# Shaping a nanobody to fit a Streptomyces DUF222 protein

A tryptophan, the only one in the target, sits in a loop at this binding site, alongside helices that mix greasy side chains with acidic ones. The target is a DUF222 domain-containing protein from Streptomyces, possibly just one domain of it, and the binder is a 116-residue nanobody. Every structure here is computed, and every verdict on binding is a prediction rather than a measurement.

Target: MNTTTRALNQAEILVLIDAVLGWDLNGPGLPEPEIALGMVEDLTAYGRIAAGTLCTLCLSIPAHSAAGHGAQATLSEASRRLYLPPPHVTRRAVAHRAQNLARLCRALFRATAQVEEQARIARHTSQHVAQEGTPG

Starting nanobody: QVQLQESGGGLVQAGGSLRLSCVASGRISDNDMTVWFRQAPGKERKFVAAIIMVYKLSAESVKGRFTISRDNAKNTVHLQMNSLKPEDTAVYYCHSYDYSRKEDYWGKGTQVTVSS

In silico complex, binder last:
């Protein structure tokens, strides 16, 4: 697995996600495979950081909450997709991988936002075991 | 080697406009990400806006007032700054990440000062 030596910030990752998801996999405008592989590397590295952050945040909410269940489903997908072997080095295969990783990063952002909201609610309502009663 | 040069900074009254340019000395691909950052005295450098291909994102604090754009024919990225406020006063830096060379480049910065 290739590890980037430079981590992109969240704003840079968001614009990269938009660009990657804008590609037409059947069109002539896909980038050269080596360029798209660099984007796969950045999305993978960021995805791993985001998954680690989400995993840690989940410790602060009830596991049975809707946010907790959603996060666990997303983390399960992340654990598989973030550790796949490199794609075949063709324009289409690398672009397809980049798009799948971009979608995973979006899912990680959504799950993180939901867990953060749930954690705020849980701190507000005290530390009781009433996990299913935590306000949305 | 790619070198970035910012221009277009200066002193402007609140409510005014400036257009910053970031010119690259070498070839830049549409797939390179170009980002404007700014740094006010004594503060951390902060994201302002980014562009890759046709896709753009601006910081919430400047959304609707600043627009990033690219002129590929001139190897130039612009930051159009409208409705300037004193809190926009900073040194503005251009940064480019080159996926084909796996390198990043920074300009030296251009000062923007907005007076009330």

Numbering runs sequentially along each chain, without an antibody scheme. At the start, the binder's Met33 (CDR1) and Ile52, Tyr55 and Leu57 (CDR2) lie along the target helix spanning Ala11 to Ala19. In CDR3, Tyr99 rests on a second target helix, against Ile35, Gly38, Met39 and Asp42, and hydrogen bonds to that aspartate. All changes are to the binder, each made on the best design so far.

1. According to the prediction, N31L with I52V makes the binder no better or worse at holding the target. Leu31 lacks the old asparagine's contact with target Ile35, and the shorter Val52 keeps target Ala19 but lets go of Val15. The pose shifts and other contacts form, perhaps offsetting the losses. The starting design stays.

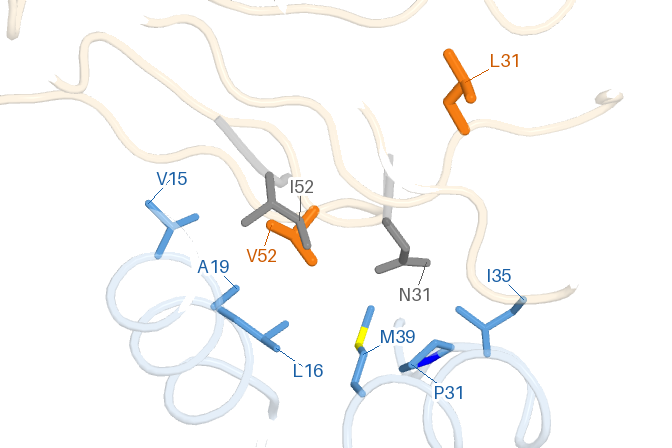
N31L and I52V near target Val15, Ala19 and Ile35, with old side chains in gray, new ones in orange and target residues in blue. Here and below, any dashes link polar atoms that lie close in one sampled model; some don't hold up in repeat predictions, and the text doesn't count them.

2. With L57T and Y99R, binding is expected to fall sharply. The pair replaces a leucine lying on target Ala11 and Leu14 and the tyrosine on the second helix. No reliable pose emerges, so there are no new contacts to explain the drop.

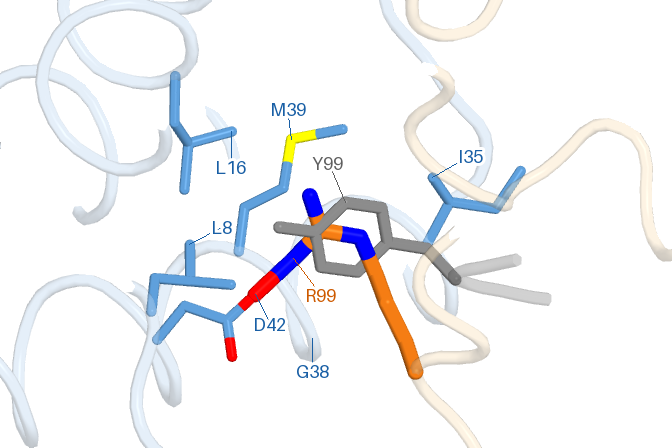
Y99R with target Ile35, Gly38, Met39 and Asp42.

3. Predicted binding after I52A and Y99R is much weaker. Again the binder has no dependable placement. The shared Y99R is the natural suspect: arginine could in principle pair with target Asp42, but it lacks tyrosine's broad ring. Neither design tests it alone.

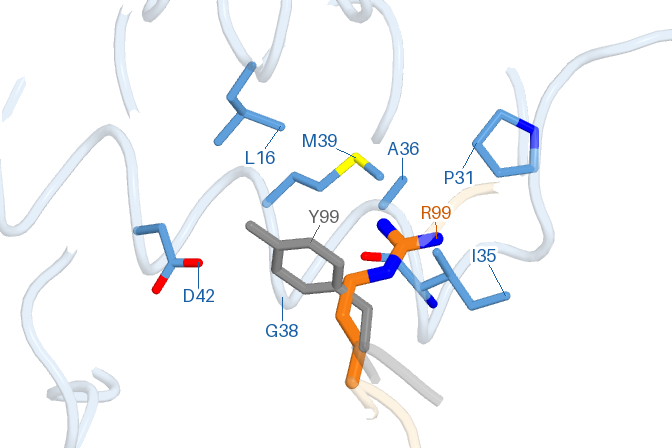
Y99R, laid onto the earlier design's pose, with target Ile35, Met39 and Asp42.

4. For the N31G and K56Y design, the modelled interface binds worse. Gly31 only grazes target Ile35 and Met39, while CDR2's Tyr56 is as marginal against target Val15 as the lysine was. The binder's Ile52 also leaves Ala19, and Tyr99 loses its hydrogen bond, so the cost may be partly indirect.

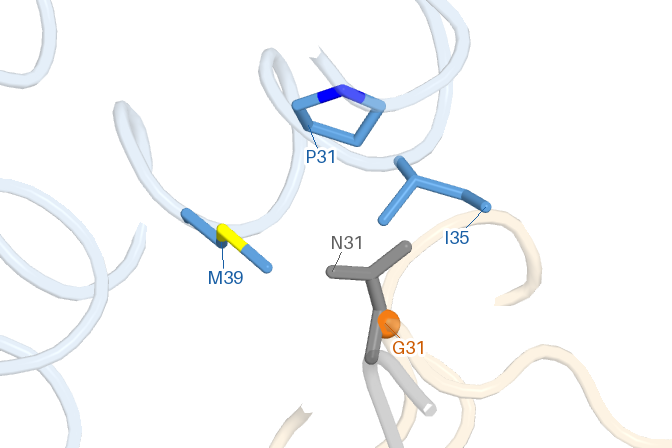
N31G with target Pro31, Ile35 and Met39.

5. N31F is predicted to make the binder better at holding the target. Where asparagine touched only target Ile35, phenylalanine covers Pro31, Ile35 and Met39. These form a nonpolar patch where a loop meets the second helix, and a large, flat ring plausibly buries it well. This becomes the best design so far.

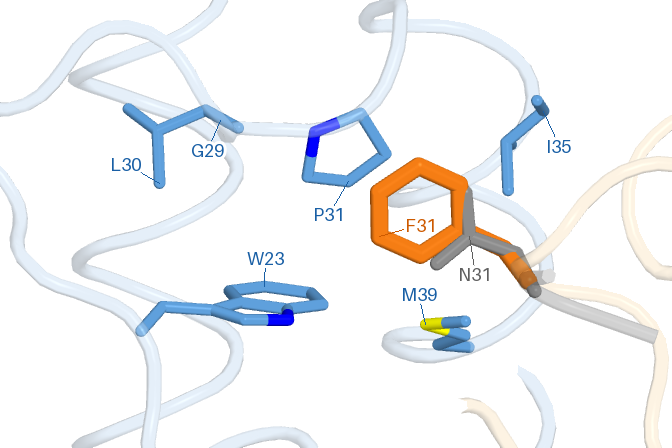
N31F with target Pro31, Ile35 and Met39, and Trp23 nearby.

6. Once F31S is made, binding is expected to drop steeply. The small, polar serine loses target Pro31 and merely brushes Ile35 and Met39, with some rearrangement in CDR2 as well. This single change supports the idea that the ring's coverage matters. Phe31 stays.

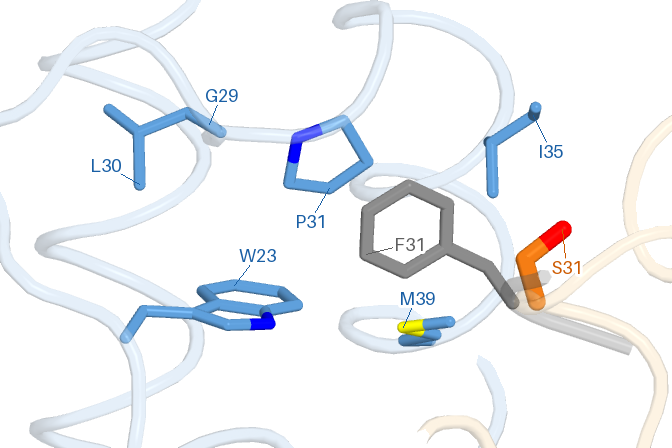
F31S with target Pro31, Ile35 and Met39.

7. Computed binding after T34D and L57E is stronger. Position 34, in CDR1, has no consistent target contact before or after. Glu57 keeps target Ala11 but gives up Leu14, and the binder's framework Phe47 gains target Asn9. These contacts do not clearly explain the gain or assign it to either change. Both carry forward.

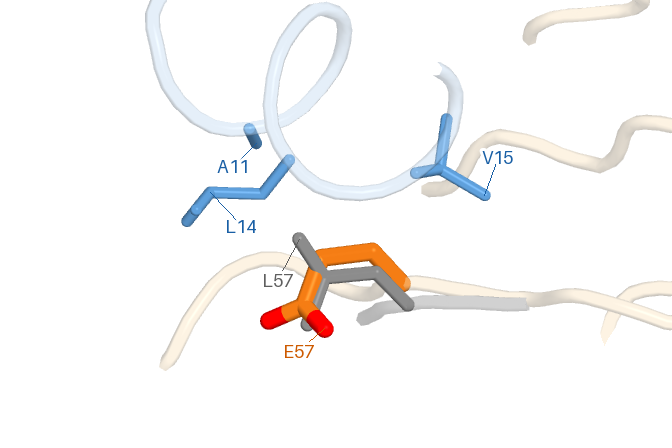
L57E with target Ala11, Leu14 and Val15.

8. The interface with I52V and K102P is predicted to bind worse. Ile52, by now against target Leu16 and Ala19, keeps only Ala19 as a valine. In CDR3, Pro102 makes a backbone hydrogen bond to target Thr5 where lysine had no stable contact. Lost packing or a stiffer loop could outweigh that bond.

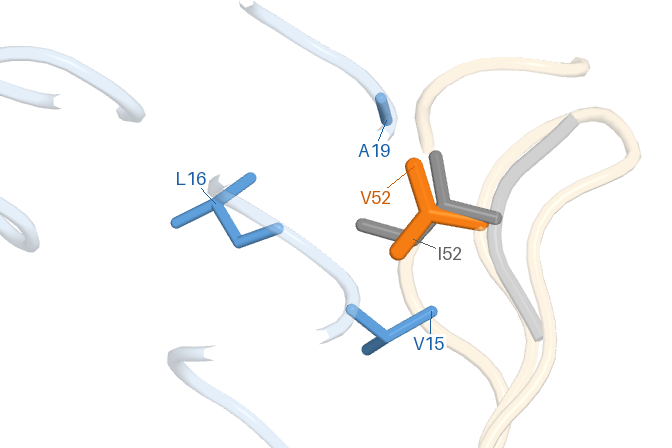
I52V with target Val15, Leu16 and Ala19.

9. According to the prediction, E57Y with S100H makes the binder far worse at holding the target. The pose is different: position 57 moves from target Ala11 to Leu30, Pro31, Ile35 and Met39, and His100 loses the serine's contact with Ile35. Tyr57 lands on the patch Phe31 had covered, so its many contacts seem to replace the old interface rather than extend it.

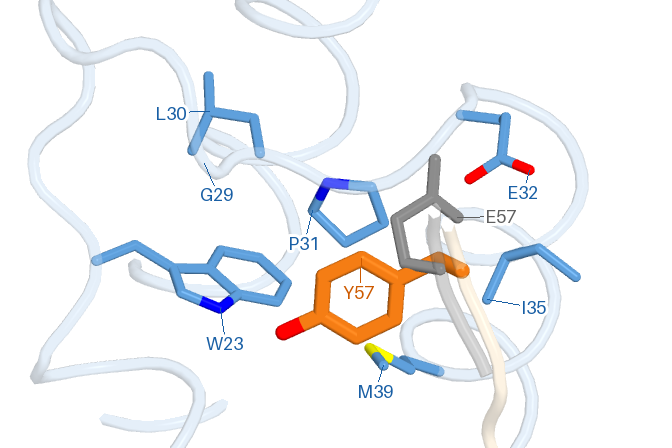
E57Y, with the old binder laid onto the new pose, beside target Leu30, Pro31, Ile35 and Met39.

10. With I52V and S100Y, binding is expected to stay level with the best design so far. Val52 again gives up target Leu16, while Tyr100 adds Glu34 to the serine's contact with Ile35. A small loss and a small gain may cancel. Neither change is kept.

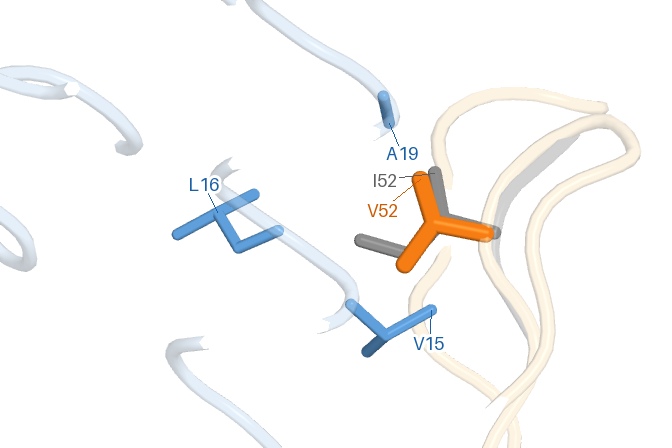
I52V with target Val15, Leu16 and Ala19.

11. Predicted binding after K102R is about the same. Unlike the loosely placed lysine, arginine forms a salt bridge with target Glu41, hydrogen bonds to the backbone of Glu34 and touches Gly38. Such polar contacts may only repay the cost of shedding water and pinning a flexible side chain. Lys102 stays.

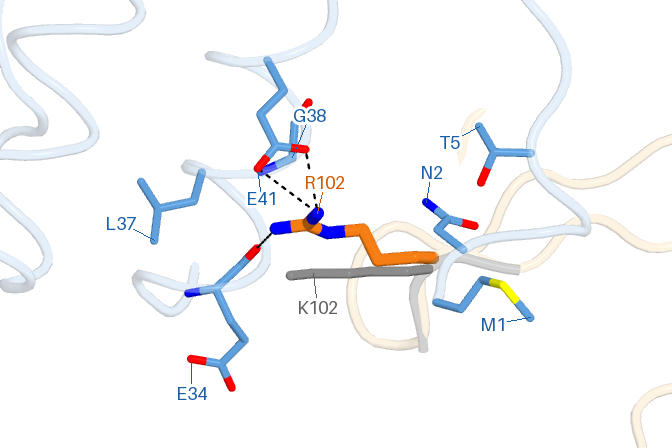
K102R with target Glu34, Gly38 and Glu41.

12. For the K56T and Y97R design, the modelled interface binds better. Position 56 still only skims target Val15. In CDR3, Tyr97 had no lasting contact, but Arg97 lies against target Leu8, forms a salt bridge with Asp42 and hydrogen bonds to the backbone of Arg6, despite the nearby like charge. Arginine is the likelier contributor, though it is not tested alone. Both changes join the best design so far.

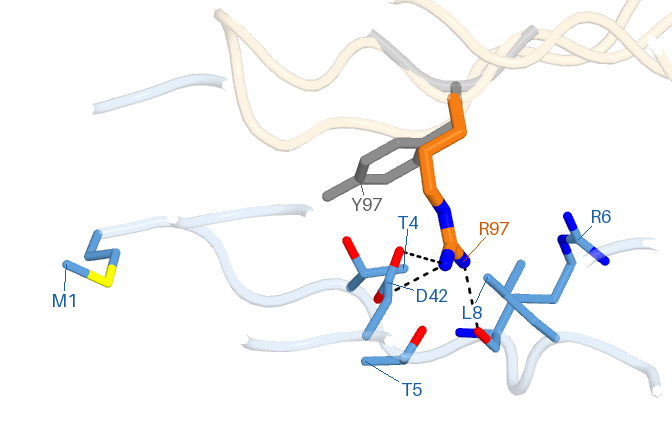
Y97R with target Arg6, Leu8 and Asp42.

13. Y99T is predicted to make the binder worse at holding the target. Threonine keeps target Gly38 and Met39 but loses Ile35 and Asp42, hydrogen bond included. It appears too short to span this helix face, where glycine leaves room for a ring to lie close.

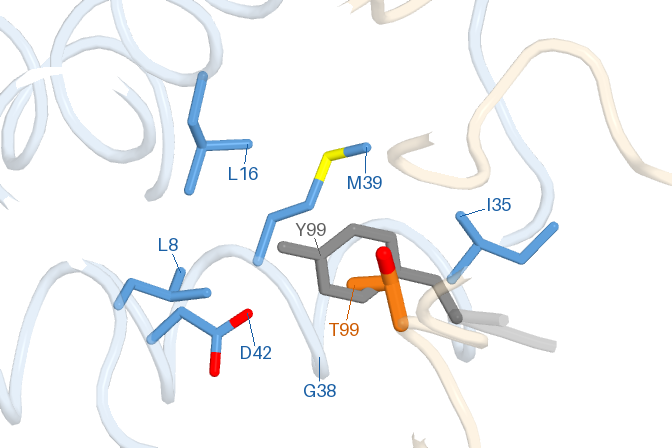
Y99T with target Ile35, Gly38, Met39 and Asp42.

14. Once A50H and T56K are made, binding is expected to decrease greatly. In CDR2, Ala50 hardly touched target Val15, whereas histidine presses on both Ala11 and Val15; position 56 remains peripheral. The binder's Phe47 loses target Asn9 and Glu12, and Met33 trades Leu8 for Leu16. The added bulk may be wedging neighbors off the helix.

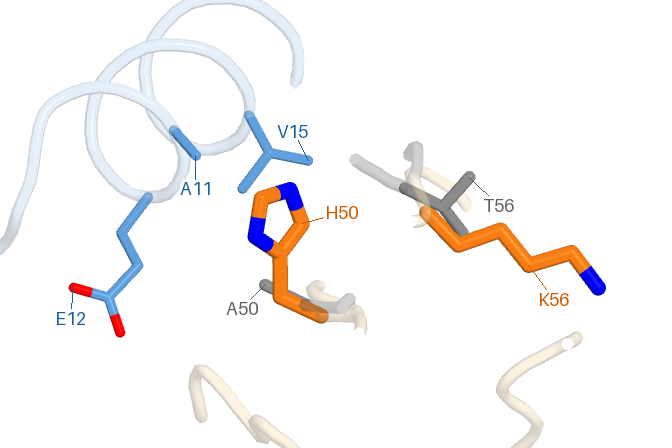
A50H and T56K with target Ala11, Glu12 and Val15.

15. Computed binding after Y55T and R97L is weaker. Thr55 keeps the tyrosine's contacts with target Asp18 and Ala19 and adds Val15. Leu97 loses the arginine's salt bridge and hydrogen bond, only brushing target Thr5, Leu8 and Asp42. That fits a need for reach and charge at 97, although Y55T and shifts elsewhere may contribute.

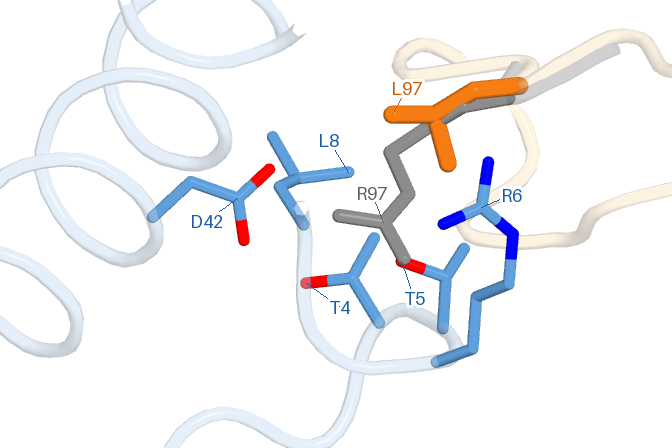
R97L with target Arg6, Leu8 and Asp42.

16. The interface with E57D and Y99H is predicted to bind worse. The shorter Asp57 has only a faint touch on target Ala11, Leu14 and Val15. His99 preserves the hydrogen bond to Asp42 and most of the tyrosine's contacts, but no longer packs against that aspartate. The binder's Met53 also loses target Trp23. Several small losses may add up.

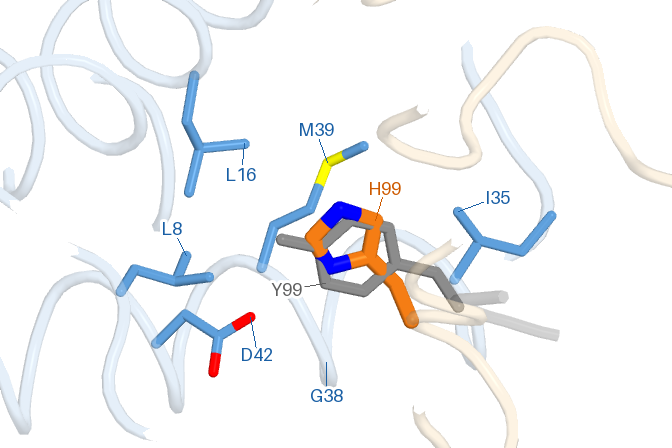
Y99H with target Ile35, Gly38, Met39 and Asp42.

17. According to the prediction, Y99D with K102R makes the binder much worse at holding the target. No trustworthy pose is found. Since K102R alone was roughly neutral on an earlier design, suspicion falls on Asp99, which would remove the ring and bring a negative charge near target Asp42.

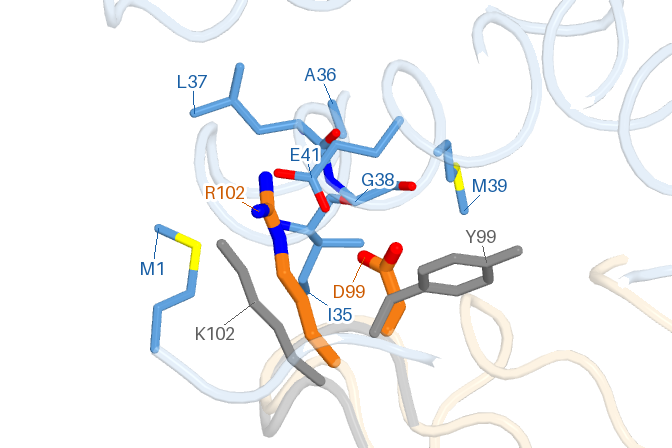
Y99D and K102R, laid onto the earlier design's pose, with target Ile35, Gly38, Met39 and Glu41.

The best design overall is design 12, carrying N31F, T34D, K56T, L57E and Y97R. It is predicted to bind far better than the starting nanobody, with a confidently modelled interface.

Final nanobody: QVQLQESGGGLVQAGGSLRLSCVASGRISDFDMDVWFRQAPGKERKFVAAIIMVYTESAESVKGRFTISRDNAKNTVHLQMNSLKPEDTAVYYCHSRDYSRKEDYWGKGTQVTVSS

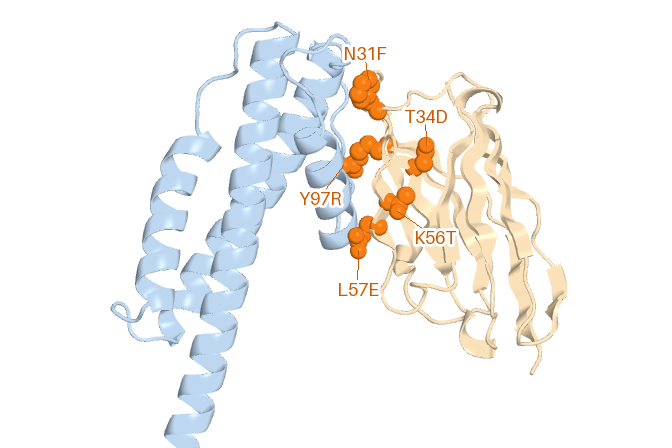
The final complex, with the target in pale blue, the binder in pale orange and side chains that differ from the start as orange spheres.

So what does this target want? The predictions favor two aromatic rings on its second helix: phenylalanine at binder position 31, covering target Pro31, Ile35 and Met39, and tyrosine at 99, reaching from Ile35 to Asp42. Arginine at 97 appears to complement them, packing on target Leu8 and pairing with Asp42. Along the first helix, the favored design keeps Ile52 on target Val15, Leu16 and Ala19, Tyr55 on Asp18 and Ala19, and Glu57 on Ala11. Its Met33 and Phe47 meet target Glu12, and Met53 touches Trp23. Asp34 and Thr56 arrive in favored pairs, but their own roles are unresolved.

The predictions argue against small side chains at 31 and against every replacement tried at 99, especially in the designs that put a charge there. Bulky rings at 50 or 57 also look risky, though each came with a second change. Extra contacts alone are no guarantee: even a new salt bridge from position 102 leaves predicted binding about where it was.